The starting design is a nanobody that sits against a DNA-binding protein from Bacilli, touching it with both CDR loops and framework.

Target sequence: MMLLPIRSRVLHFIATEKSAHITEVMAGLEADYGSERQFTRANFVEHLLSLKENGLIDEESHLMTEEGDLQIVYAINDEGINTINKYLPKKWRLNG

Starting nanobody: EVQLVESGGGLVQAGGSLRLSCAASGSDFSISTMGWYRQAPGKQRVVVASITSGGVIVYSNSVKGRFTISRDNAKNTVYLQMNSLKPEDTAVYYCWLRDDRGTFYWGQGTQVTVSS

Computed backbone of the complex, before any changes:
């Protein structure tokens, strides 16, 4: 069975949920990727930063956890949707 | 406009239970994330639990195993079942909605007081 690379799956998750922060992304992807060594918060920070710097998601808001962590809420943008629909395998695309 | 109406707060003894409800209107509930913040006296507002439109649930560590968030899309309502309550759970609990653009909306809050 072929899964998306994790970073592509992060983009796809945010596109389907419209917005998400890191804890939601990791919770949503745990079933498919949670046993992998690279399934770490540090790596997911890197995935989100890369997607933002490539212009596929935007920082829209934030919230504070009880642990004192600031969590940035990222929202999907049009370029992120276009990237999914242009480059991901057909079964992952959002344009039907 | 988005409106959020909380109910279910009150005074309860430690070890007891409360169920909070929040009815949403003025937004597309089916694509929104819903959740609960709380703010204890003298502290900043912090996330307690959330549930995305796709059903992904997140809890803060202090409530995991004791609180259960759920949503009823037919009623545009999110719930927080609060069991095994402790005095440190005393706070104003705010329902919130995060829309498809990532914007938060809040209710007016409901007081939960847990006595020892």

Numbering is sequential along each chain, not by an antibody scheme. The binder's CDR2 lies across a helical surface bearing target Phe13, Glu17 and Glu24. CDR3 reaches target Lys18 and Ser19 in a loop, and Ser61 and Val73 in strands, while the framework runs along target Leu63 to Glu67. All structures and binding effects here are predicted by computation rather than measured in a laboratory.

## Design 1: Arg101Lys

Q: What does Arg101Lys in the binder's CDR3 do?

A: Affinity is expected to stay about the same, so the start remains the working design. Either positive side chain only grazes target Glu60 and Ala75.

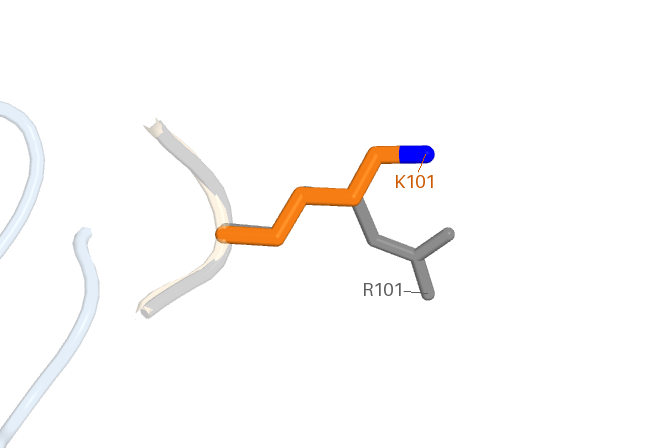
Arg101Lys, with the old side chain gray and the new one orange; target residues, blue in close-ups, are too distant to appear here. Throughout, dashed lines are the polar contacts of just the one model drawn; a bond that most other predictions lack is treated as absent in the text.

## Design 2: Ile31Glu

Q: How does Ile31Glu, which adds a negative charge to CDR1, fare?

A: It is expected to enhance affinity and joins the working design. Both side chains merely brush target Glu17 and Lys18, though binder Ser62 gains a backbone hydrogen bond to target Glu66. The local contacts leave the gain unexplained; attraction to the positive Lys18 is one possibility.

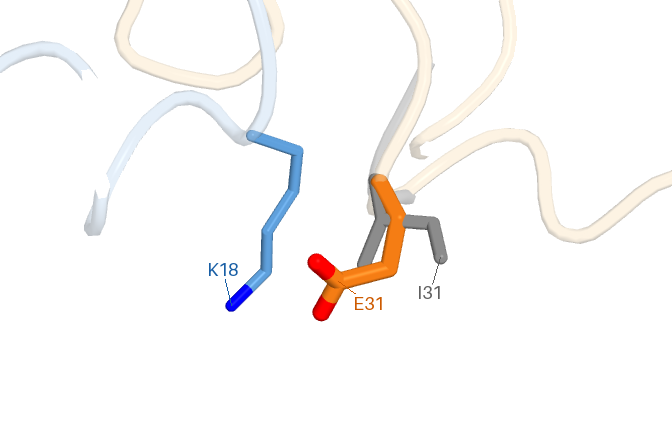
Ile31Glu beside target Lys18.

## Design 3: Gly54Ser

Q: What follows from Gly54Ser in CDR2?

A: Little change in affinity is expected, and glycine stays. A serine hydrogen bond to target Glu17 replaces the backbone one, apparently an even trade.

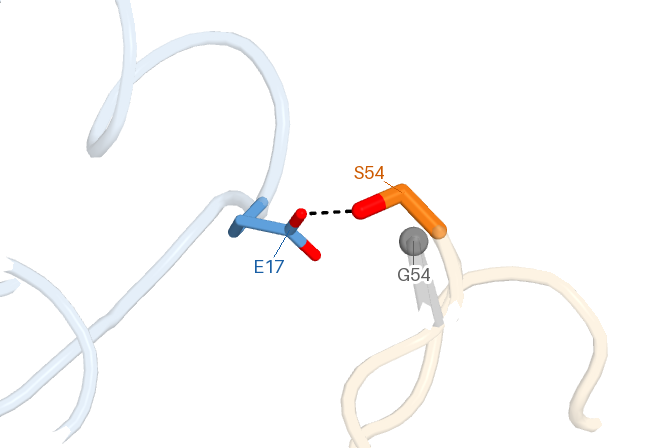
Gly54Ser beside target Glu17.

## Design 4: Thr52Met

Q: Thr52Met puts a longer, nonpolar side chain in CDR2. What happens?

A: This edit is expected to enhance affinity and is carried forward. Threonine touches target Glu17 and Glu24, hydrogen-bonding to the former. Methionine gives up that bond but additionally reaches target Phe13 and Ala20, while binder Ser50 gains a hydrogen bond to Glu24. A snug nonpolar fit probably outweighs the loss.

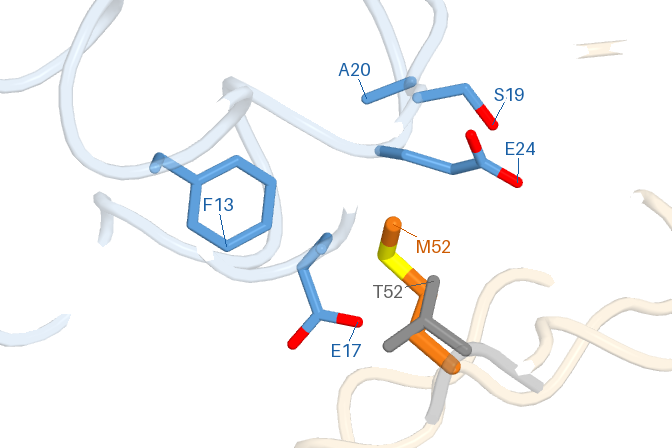
Thr52Met among target Phe13, Glu17, Ala20 and Glu24.

## Design 5: Phe104Asn

Q: What is the effect of Phe104Asn in CDR3?

A: It is expected to reduce affinity, so phenylalanine stays. The ring rests against target Ser61, Leu63 and Val73, whereas asparagine only skims Ser61 and His62. The small polar group likely leaves this largely nonpolar patch uncovered. Binder Ser50 also loses its bond to target Glu24.

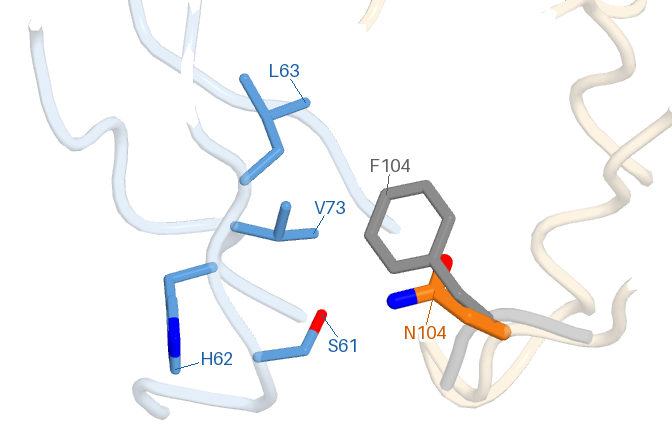
Phe104Asn with target Ser61, His62, Leu63 and Val73.

## Design 6: Ser53Ile

Q: How does the working design respond to Ser53Ile in CDR2?

A: Enhanced affinity is expected, and the edit is kept. Serine's side-chain hydrogen bond to target Glu17 goes, but the backbone bond remains. Isoleucine nestles against target Glu17 and Lys18, plausibly using the hydrocarbon portions of these charged residues.

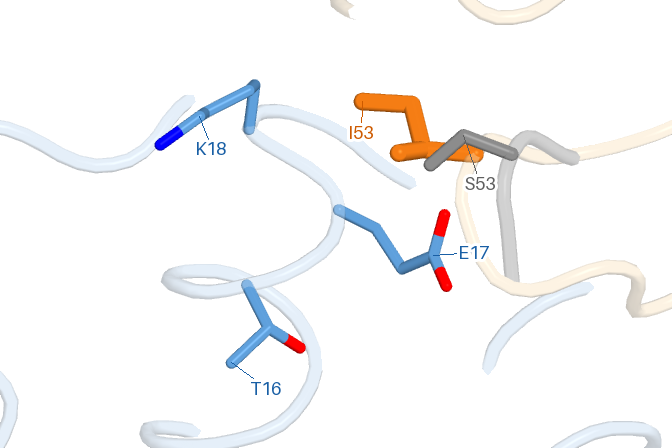
Ser53Ile with target Thr16, Glu17 and Lys18.

## Design 7: Arg98Asn

Q: Arg98Asn places a shorter, neutral residue in CDR3. With what result?

A: The edit is expected to reduce affinity sharply and is dropped. Arginine hydrogen-bonds to the backbone and side chain of target Ser19, forms a salt bridge with Glu24 and touches Val73. Asparagine keeps only a bond to Ser19, presumably lacking the reach and charge for more. Some framework and CDR2 packing also disappears.

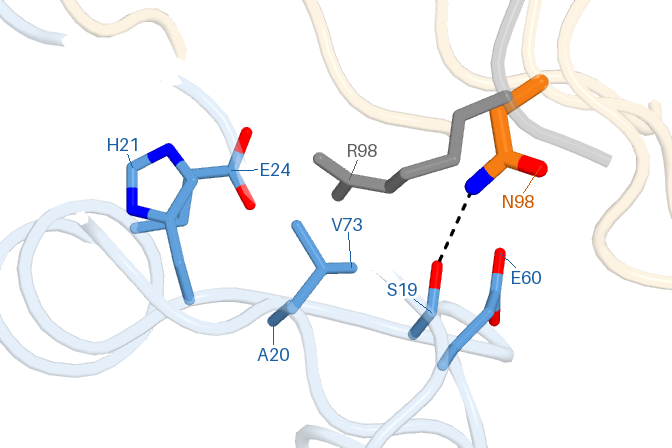
Arg98Asn with target residues including Ser19, Glu24 and Val73.

## Design 8: Thr33Arg

Q: What comes of Thr33Arg in CDR1?

A: A large reduction in affinity is expected, so threonine remains. It scarcely meets the target, whereas arginine bonds to the backbone of target Glu17 and Ser19 and pairs with Glu24. Binder Arg98 also gains a salt bridge to target Glu60. However, binder Tyr37 loses contact with target Leu63, and binder Val46 with target Met64 and Thr65. Accommodating arginine may pull the framework out of place.

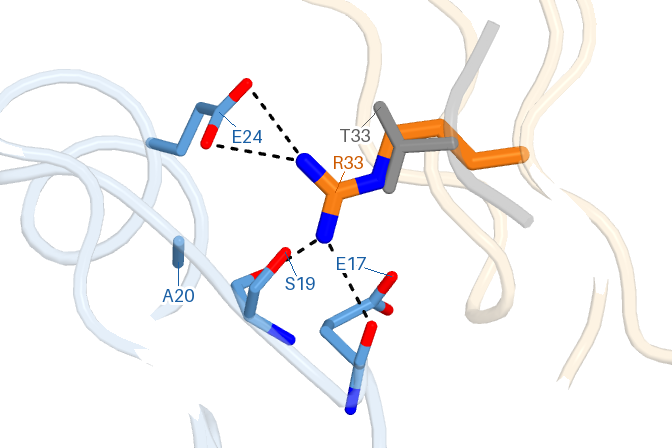
Thr33Arg with target Glu17, Ser19, Ala20 and Glu24.

## Design 9: Arg98Ser

Q: How does a small hydroxyl side chain fare in CDR3 with Arg98Ser?

A: Serine is expected to reduce affinity greatly and is not adopted. It hardly reaches target Ser19, and losing arginine's hydrogen bonds, salt bridge and packing is the likely cause. Binder Asp100 also parts from target Lys18.

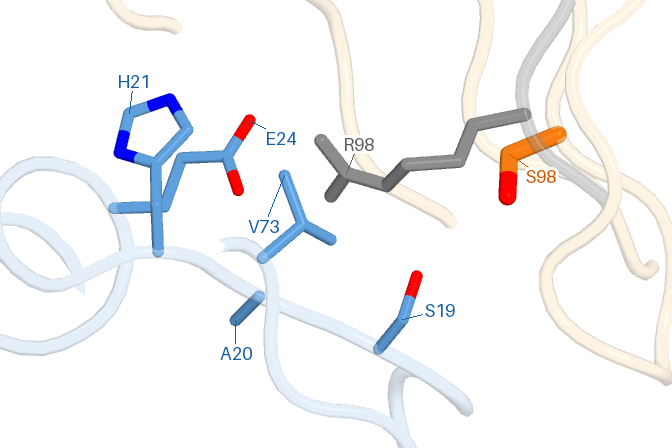
Arg98Ser with target residues including Ser19, Glu24 and Val73.

## Design 10: Ser50Asp

Q: What does the acidic edit Ser50Asp do in CDR2?

A: Expected affinity is essentially unchanged, and serine stays. Its hydrogen bond to target Glu24 gives way to contact between like charges. Elsewhere, binder Ser62 gains a backbone bond to target Glu66, and binder Val46 leaves target Met64. The contacts do not clearly explain why the repulsion is tolerated.

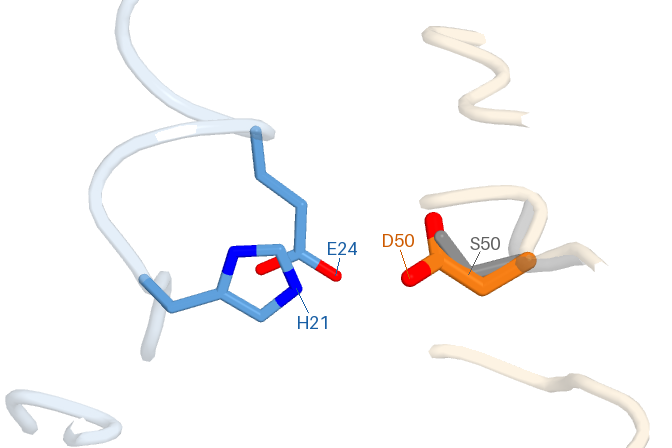
Ser50Asp beside target His21 and Glu24.

## Design 11: Arg98Lys

Q: Arg98Lys exchanges one positive CDR3 residue for another. What follows?

A: Affinity is expected to fall steeply, so arginine is retained. Lysine preserves the bonds to target Ser19, the Glu24 salt bridge and the Val73 contact. Yet binder Val46, Val47 and Met52 lose touch with target Met64, Thr65 and Ala20, respectively. Arginine's flat guanidinium group may supply a geometry that charge alone cannot.

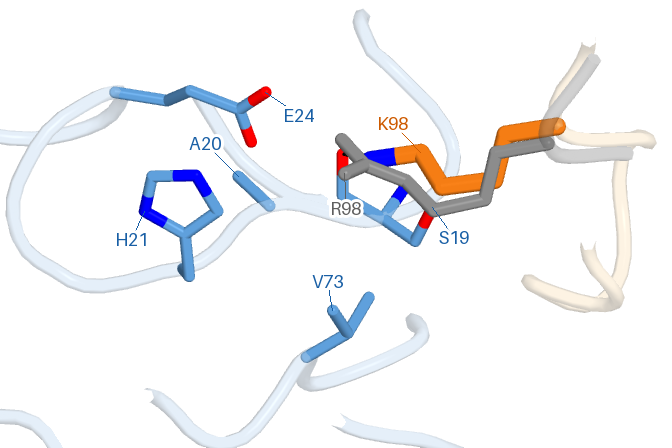
Arg98Lys with target residues including Ser19, Glu24 and Val73.

## Design 12: Arg98Leu

Q: What about the nonpolar edit Arg98Leu in CDR3?

A: It is expected to reduce affinity substantially and is set aside. Leucine only brushes target Ser19 and Glu60, and its side chain cannot replace arginine's hydrogen bonds or salt bridge, which probably accounts for the loss.

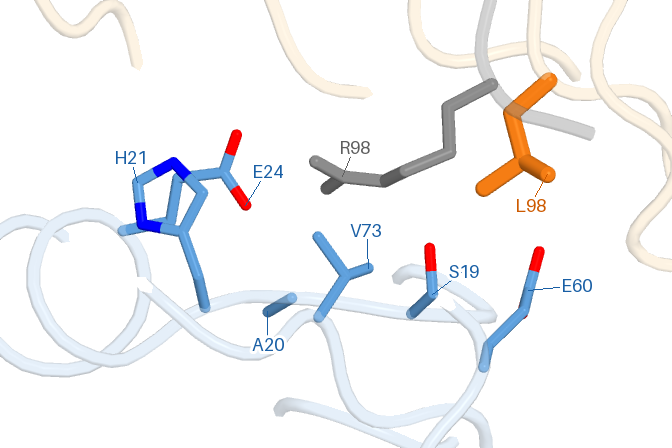
Arg98Leu with target residues including Ser19, Glu24 and Glu60.

## Design 13: Met52Phe

Q: How does Met52Phe, which brings an aromatic ring into CDR2, turn out?

A: Greatly reduced affinity is expected, and methionine stays. The complex cannot be modelled reliably, so the new contacts are unknown. A rigid ring may not fit where methionine lies among target Phe13, Glu17, Ala20 and Glu24.

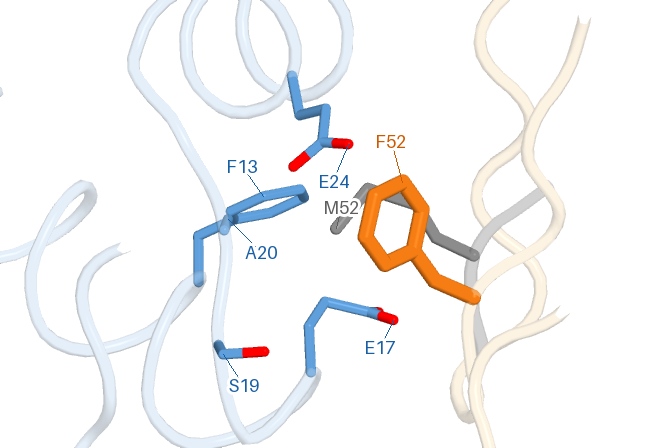
Met52Phe with target Phe13, Glu17, Ala20 and Glu24.

## Design 14: Met52His

Q: What does a smaller, polar ring do there in Met52His?

A: Histidine is also expected to reduce affinity severely and is discarded. It touches target Phe13, Glu17 and Glu24 and hydrogen-bonds to Glu17, but misses Ala20. Binder Ser50 and Ile53 lose their hydrogen bonds, and Ile53 its contact with target Lys18, suggesting that the ring displaces its neighbours.

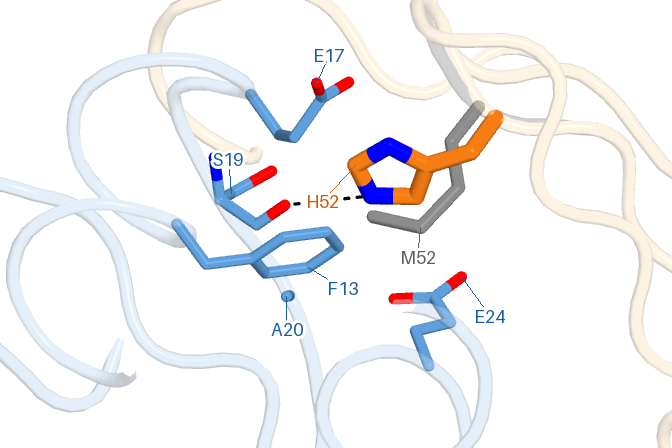
Met52His with target Phe13, Glu17, Ala20 and Glu24.

## Design 15: Asp100Asn

Q: Asp100Asn removes a negative charge from CDR3. What is the effect?

A: No appreciable shift in affinity is expected, so aspartate remains. Both residues lean against target Lys18, which suggests that this contact depends little on charge.

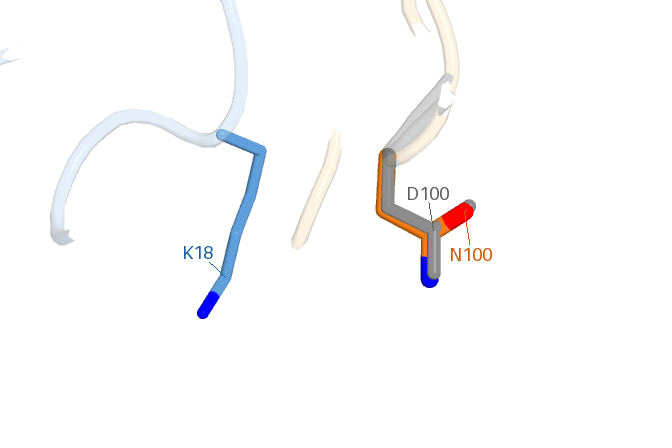
Asp100Asn beside target Lys18.

## Design 16: Gly54Lys

Q: What happens when Gly54Lys adds a long, positive side chain to CDR2?

A: Affinity is expected to hold roughly steady, and the working design keeps glycine. Lysine retains the backbone bond to target Glu17 and lies against that residue, but forms no salt bridge.

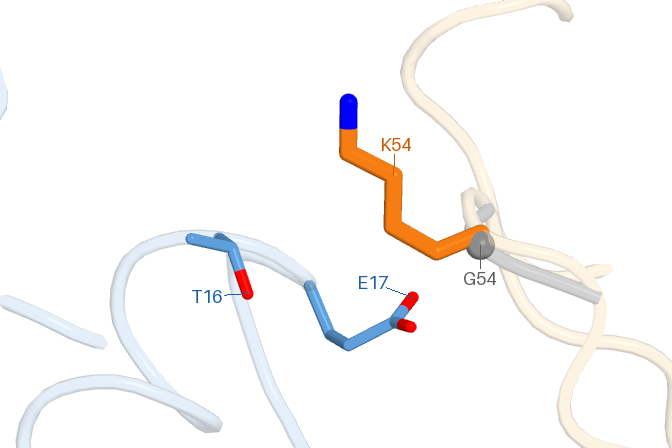
Gly54Lys beside target Thr16 and Glu17.

## The final design

The best design carries Ile31Glu, Thr52Met and Ser53Ile, which together are expected to enhance affinity greatly over the start. Its interface is confidently predicted and includes a salt bridge from binder Glu31 to target Lys18.

Final sequence: EVQLVESGGGLVQAGGSLRLSCAASGSDFSESTMGWYRQAPGKQRVVVASIMIGGVIVYSNSVKGRFTISRDNAKNTVYLQMNSLKPEDTAVYYCWLRDDRGTFYWGQGTQVTVSS

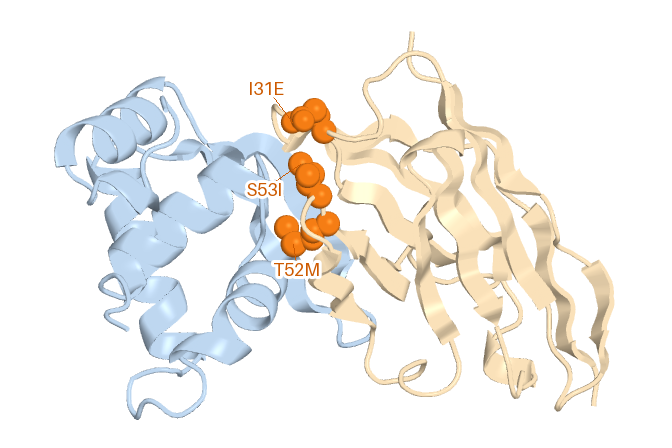
The final complex, with the target pale blue, the binder pale orange and the edited side chains as orange spheres.

Against this target, the predictions favor arginine at binder position 98, linking target Ser19, Glu24 and Val73, and a large nonpolar residue such as phenylalanine at 104 over the target's strands. In CDR2 they favor flexible, nonpolar methionine at 52, reaching target Phe13 and Ala20, and isoleucine at 53, with its backbone bonded to target Glu17. Glutamate is preferred to isoleucine at binder position 31, near target Lys18. Binder positions 50, 54, 100 and 101 tolerate the edits tried without benefiting.

The predictions argue against replacing binder Arg98, even with lysine, and against rings at 52, a small polar residue at 104 or arginine at 33. New polar contacts appear to be a poor trade when they come at the cost of the framework's fit along target Leu63 to Thr65.